# Refining a Minibinder Against a PC4 Domain Protein

The target was a Planctomycetota protein containing a transcriptional coactivator p15 (PC4) C-terminal domain.

Target sequence: MTTNPSTTNSSNQPVSEVRDGAIKIAIFRNEPKQEGDRPRYSGKLTRSYRDASGDWHDTEYLSGTEFLRAARLMEKAYDAEIEQRAADKDAGPEPSV

Starting 88-residue minibinder: MSDEDEDFEDAKEVIEALLETFLAALKAGNRSAARRQFRALLVNVIAMARRQKDPKTRQKLLVRAFNYILNRVLNADDLDDDDDDDDD

Predicted starting complex, target first:
């Protein structure tokens, strides 16, 4: 059942995601306030875990070593956002390359 | 007044300088420098959080600091250079 793409709950759909195993950073694009303004991006660091029933959940609680792994994801998140901003700029002017 | 407040202000200054250097390395495409700078940044953030006795409080501070840094990273190139630096 895919009624989700409507205007019901679009804030739960990241435009990009970077992972290191169970640790991920989801990147969200926020609508600009005004037509012509540039989009803003936000990120959320989570860790996936499986409960006793085998169901997957996300948590914001990480151990110290998991924060070190998240640090490597930080530069990948930066790269992902740069690519999104480049795509936005290409949509504006006619590309020559 | 309190020495802890002075230490926090000093650590905050170092953290801000490291964040600026990290962002500069990212913008220059220098990945090894960016990793080195971010690791130094994270070590300082962890050291500040370790001043809290309560492990739950330490965890919350680390999460907030990381998310703050992450959202500074994601908005650094456009928002700092953008003319529309407006906060509603």

The site combined a target helix, bearing hydrophobic F67, M74 and Y78 and charged E75, D79 and R85, with nearby loops and strands, including Y41 to L45. All structures and binding effects described here were computed, and none was measured. Each step added mutations to the working design, the best binder up to that point.

## Step 1: L74->R and D82->T

With L74->R and D82->T engineered in, the binder was predicted to be a looser partner. On helix 3, L74 had nestled between the target's strands and helix. Arginine formed a salt bridge with target E81 but lost target S42 and A77, while T82 gained a hydrogen bond to target K89 and the pose shifted. The polar gains may not have repaid the lost packing. Both mutations were dropped.

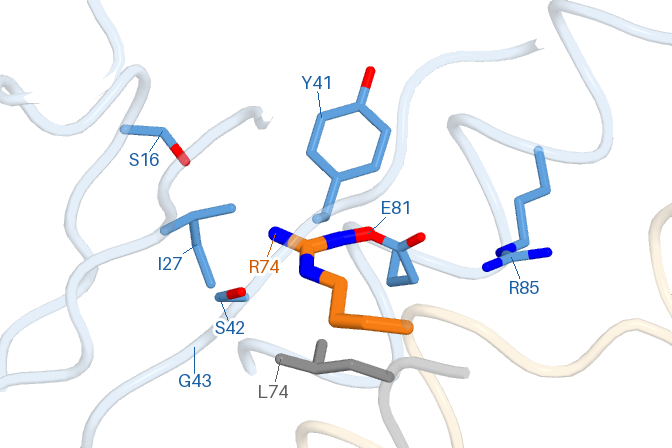
L74->R near target I27, Y41, S42 and E81, with the old side chain gray, the new one orange and target residues blue. Dashes in these pictures mark polar contacts in a single prediction; the description keeps to bonds found in a majority of the models.

## Step 2: N71->Q and N75->V

The N71->Q, N75->V variant was expected to bind far less tightly than the working design and was discarded. These helix 3 asparagines had hydrogen-bonded to the backbone of target G43 and Y41, respectively. The variant could not be placed reliably, perhaps because glutamine is too long or because valine's side chain cannot hydrogen-bond.

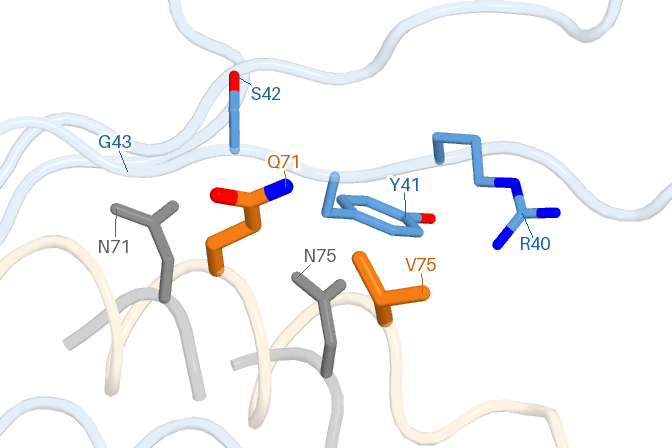
N71->Q and N75->V beside target R40, Y41, S42 and G43.

## Step 3: L26->V, L62->A and L79->D

All told, L26->V, L62->A and L79->D left predicted binding about the same and were not kept. On helix 1, V26 nearly lost leucine's contact with target Y78. On helix 3, A62 still met target F67, and position 79 stayed uninvolved. New packing, including binder I46 against target L68, may have offset the losses.

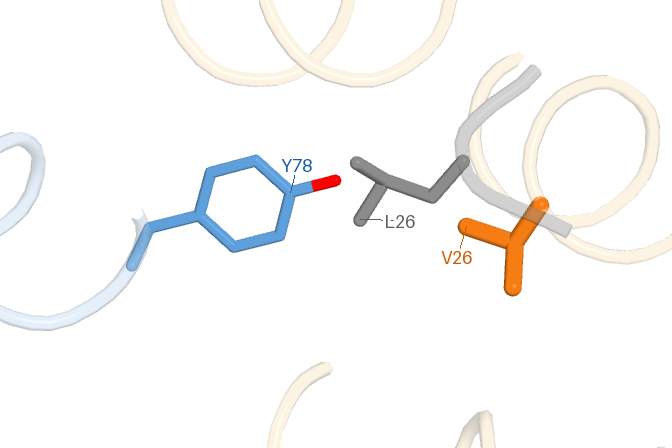
L26->V near target Y78, with the old binder laid onto the new pose.

## Step 4: K56->E and K60->R

Introducing K56->E and K60->R made a tighter predicted partner, which became the working design. Neither helix 3 lysine had engaged the target steadily, nor did E56, and R60 only grazed target Y61. Farther along, binder N75 gained packing with target Y41 and a backbone hydrogen bond to target E81. The local contacts offered little explanation.

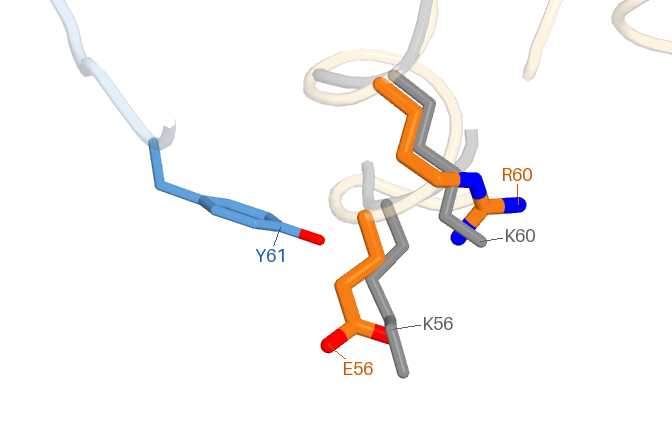
K56->E and K60->R with target Y61.

## Step 5: Q59->G and D77->L

The Q59->G, D77->L variant was expected to bind more tightly and was carried forward. On helix 3, glycine gave up most of glutamine's contact with target Y61 and L62. D77 had hydrogen-bonded to target Y78, whereas leucine lay against target I82 and R85, with a backbone hydrogen bond to the latter. The pose shifted, bringing binder F22 and R35 onto target Y78. Leucine plausibly suited the nonpolar surface around target I82, though neither mutation was tested alone.

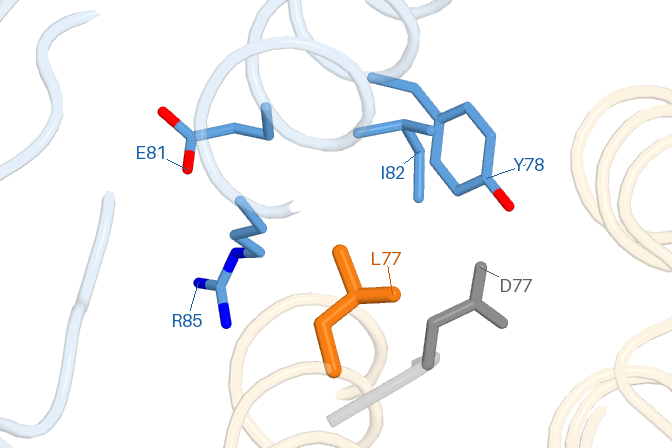
D77->L among target Y78, E81, I82 and R85.

## Step 6: R39->Y and E56->D

Overall, the R39->Y, E56->D variant bound far more weakly in the prediction and was rejected. R39 on helix 2 had formed a salt bridge with target E75, and E56 by now rested against target Y61. No dependable complex emerged, so blaming the lost charge pair remained an inference.

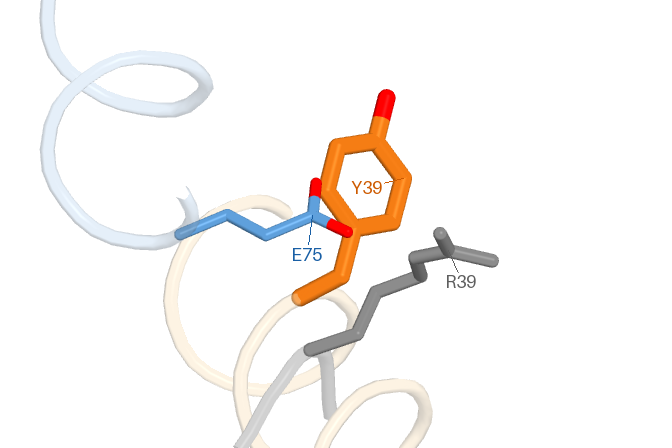
R39->Y beside target E75.

## Step 7: E56->K and D82->E

With E56->K and D82->E built in, the binder was an essentially unchanged partner by computation, and neither was retained. On helix 3, position 56 touched target Y61 with either charge, and either acid at 82 paired with target R40. Preserved contacts fitted the neutral result.

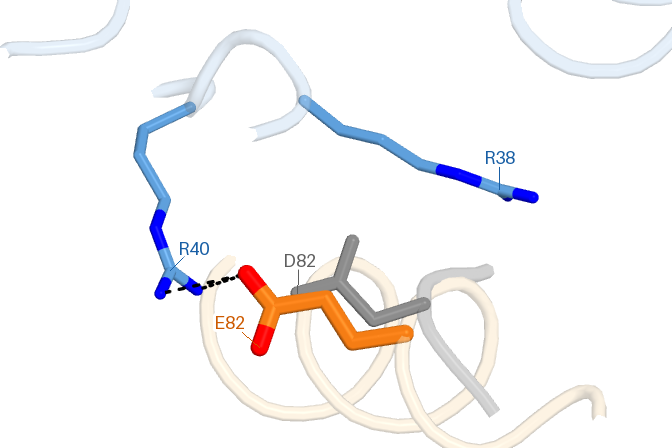
D82->E near target R38 and R40.

## Step 8: A49->L and L62->A

Taken together, A49->L and L62->A were predicted to tighten binding, and both were kept. A49 on helix 2 had made no lasting contact, but leucine reached target F67 as the shortened residue 62 withdrew from that ring. Binder I46 also gained target L68. Since L62->A had appeared in a neutral combination earlier, the benefit may have involved covering this hydrophobic patch from helix 2.

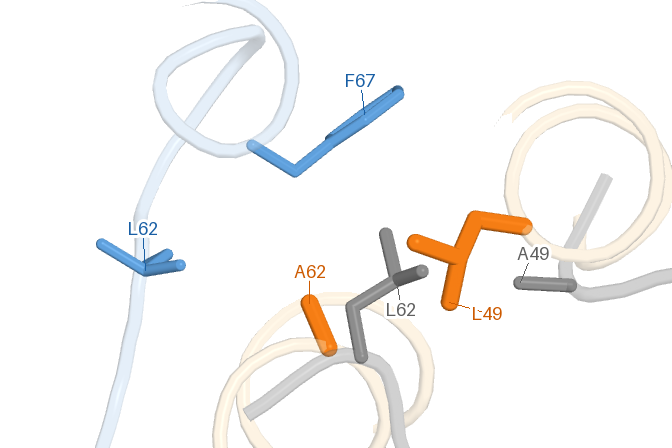
Binder mutations A49->L and L62->A around target L62 and F67.

## Step 9: R35->Y and D81->S

All told, the R35->Y, D81->S variant was computed to bind far more weakly and was abandoned. R35 on helix 2 had formed salt bridges with target E75 and D79, and D81 on helix 3 with target R85. Neutral replacements cannot maintain such pairs, which may explain why no convincing bound arrangement appeared.

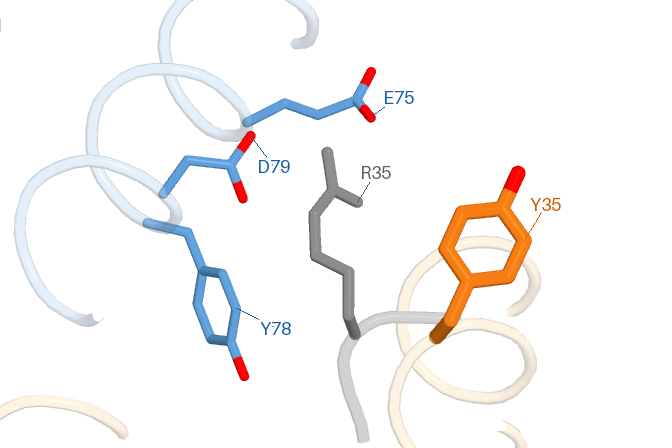
R35->Y near target E75, Y78 and D79, with the variant laid onto the earlier pose.

## Step 10: A17->R and D82->E

Adding A17->R and D82->E gave a partner of similar predicted strength, so the working design stood. Position 17 on helix 1 stayed out of the interface. E82 lost aspartate's salt bridge to target R40 and merely brushed target R38, suggesting that this bridge was dispensable.

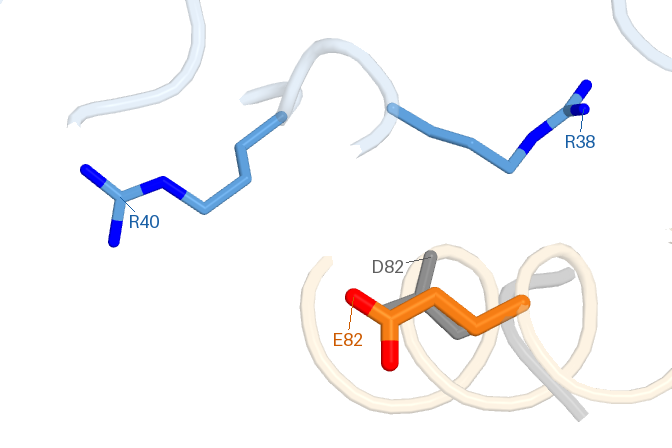
D82->E alongside target R38 and R40.

## Step 11: L49->A and D78->T

The L49->A, D78->T variant was expected to bind far less tightly and was set aside. Alanine still touched target F67. On helix 3, threonine stayed against target R40 but lost aspartate's hydrogen bond to the target Y41 backbone and its salt bridge with target R85. Breaking that link between strand and helix probably mattered, although the smaller residue 49 could have contributed.

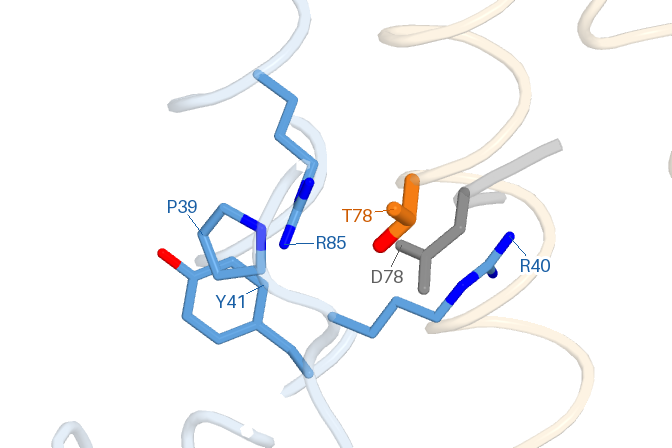
D78->T among target P39, R40, Y41 and R85.

## Step 12: R31->H and D85->E

On balance, the R31->H, D85->E variant bound much the same in the model and was not adopted. Histidine removed a close approach between positive R31 on helix 2 and target K89, while E85 on helix 3 preserved the salt bridge to target R38. The repulsion apparently cost little.

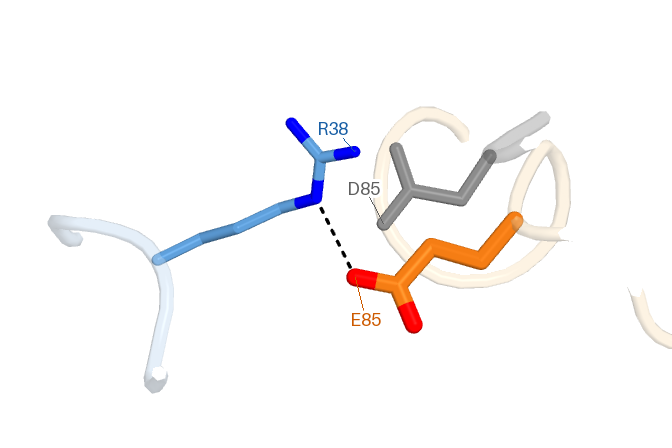
D85->E beside target R38.

## Step 13: R35->Y and L49->F

Engineering in R35->Y and L49->F produced a looser predicted partner, which was dropped. F49 contacted target F67 as leucine had. Y35 still leaned on target E75 and Y78 but lacked the salt bridges to target E75 and D79. Both variants containing Y35 fared worse, suggesting that this acidic patch preferred a positive charge, though neither isolated the mutation.

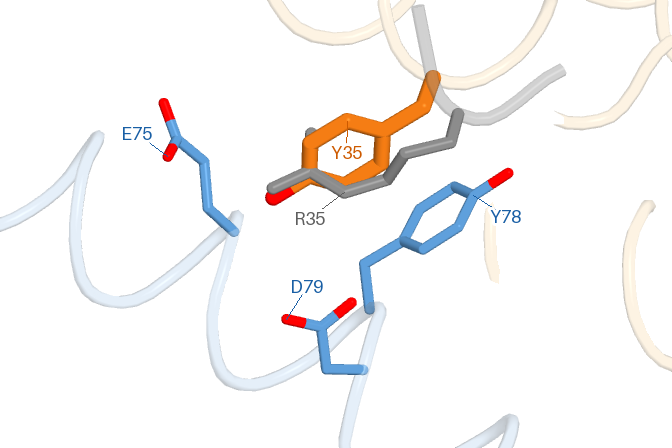
R35->Y facing target E75, Y78 and D79.

## Step 14: A34->G and L42->P

The A34->G, L42->P variant was expected to bind about as tightly as the working design and was not kept. On helix 2, residue 34 still skimmed target Y78, and residue 42 traded target M74 for A71. Glycine and proline usually destabilize helices, so this apparent tolerance deserved caution.

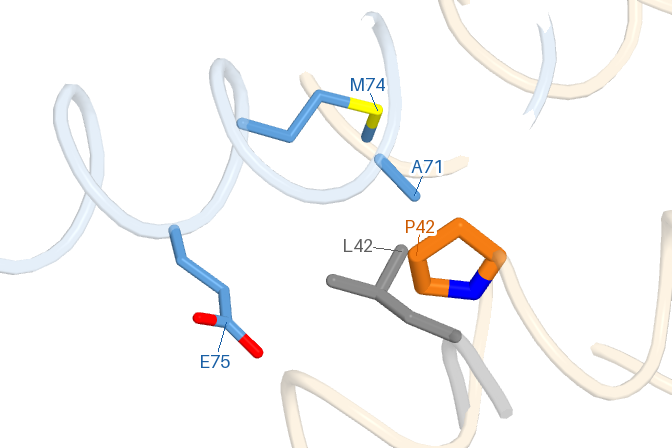
L42->P near target A71, M74 and E75.

## Step 15: G59->N and L74->M

Altogether, G59->N and L74->M weakened predicted binding and were rejected. N59 kept the backbone hydrogen bond with target L62 and added packing there and on target Y61. M74 lost leucine's contact with target Y41 while gaining a backbone hydrogen bond to target R85. As in step 1, branched leucine may have fitted the strands better than a longer chain.

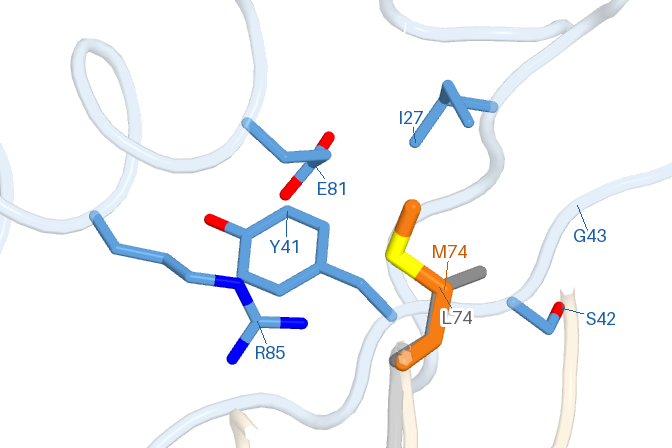
L74->M among target I27, Y41, S42, E81 and R85.

## Step 16: M1->S, A34->M and L42->V

With M1->S, A34->M and L42->V installed, the binder was modelled as a tighter partner, and all three were kept. Terminal residue 1 stayed uninvolved, M34 added only a glancing contact with target I82, and V42 exchanged target M74 for A71. Binder R31 gained target I82, and binder F66 regained target L45. Step 14 had made similar contacts without benefit, so contacts alone did not explain the gain; sparing the helix glycine and proline may have helped.

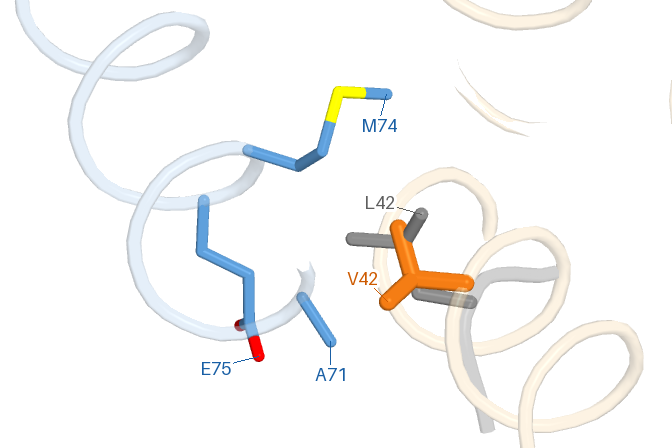
L42->V near target A71, M74 and E75.

## Step 17: N67->V, L74->W and D78->E

The N67->V, L74->W, D78->E variant was predicted to bind far less tightly and was discarded. On helix 3, N67 and D78 had hydrogen-bonded to the backbone of target L45 and Y41, with L74 seated against target I27 and Y41. No trustworthy placement was found. Lost hydrogen bonding, tryptophan's bulk or the longer acid could each have been responsible.

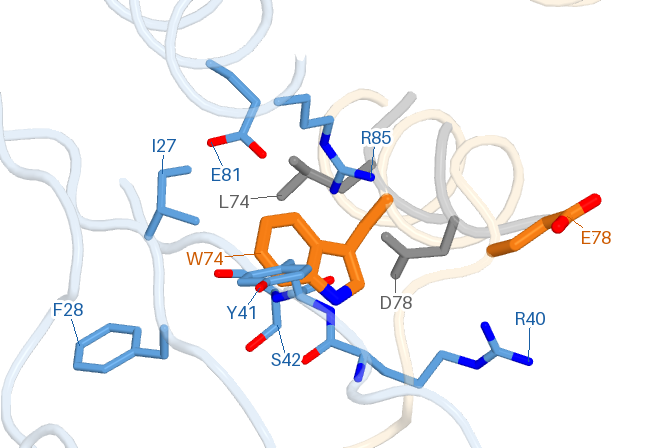
L74->W and D78->E near target I27, R40, Y41, E81 and R85, with the variant laid onto the earlier pose.

## The resulting design

The best design came from step 16 and was predicted to bind far better than the start. It carried M1->S, A34->M, L42->V, A49->L, K56->E, Q59->G, K60->R, L62->A and D77->L.

Final sequence: SSDEDEDFEDAKEVIEALLETFLAALKAGNRSAMRRQFRALVVNVIAMLRRQKDPETRGRLAVRAFNYILNRVLNALDLDDDDDDDDD

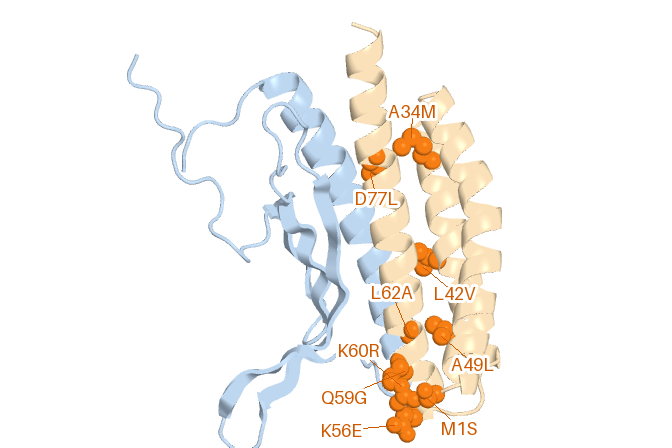
The final complex, with the target pale blue, the binder pale orange and side chains that differ from the start as orange spheres.

## What the target wanted

The predictions favored a hydrophobic center, with binder F38, F66 and L70 around target M74. The best design extended it with leucine at 49 against target F67, valine at 42 against target A71 and leucine at 77 against target I82. Along the target strand, the favored binder residues were leucine at 74 and short hydrogen-bonding side chains: N67, N71 and D78. At the edges, binder R35 and R39 complemented the target's E75 and D79 patch, while the acidic tail faced target R38, R40, R85 and K89.

The predictions tolerated swapping acids at binder positions 82 and 85. They disfavored variants that replaced R35 or R39 with tyrosine, put longer or bulkier residues at 74, or altered the polar side chains along the target strand. Because mutations always came in groups, each single-position preference remained an inference.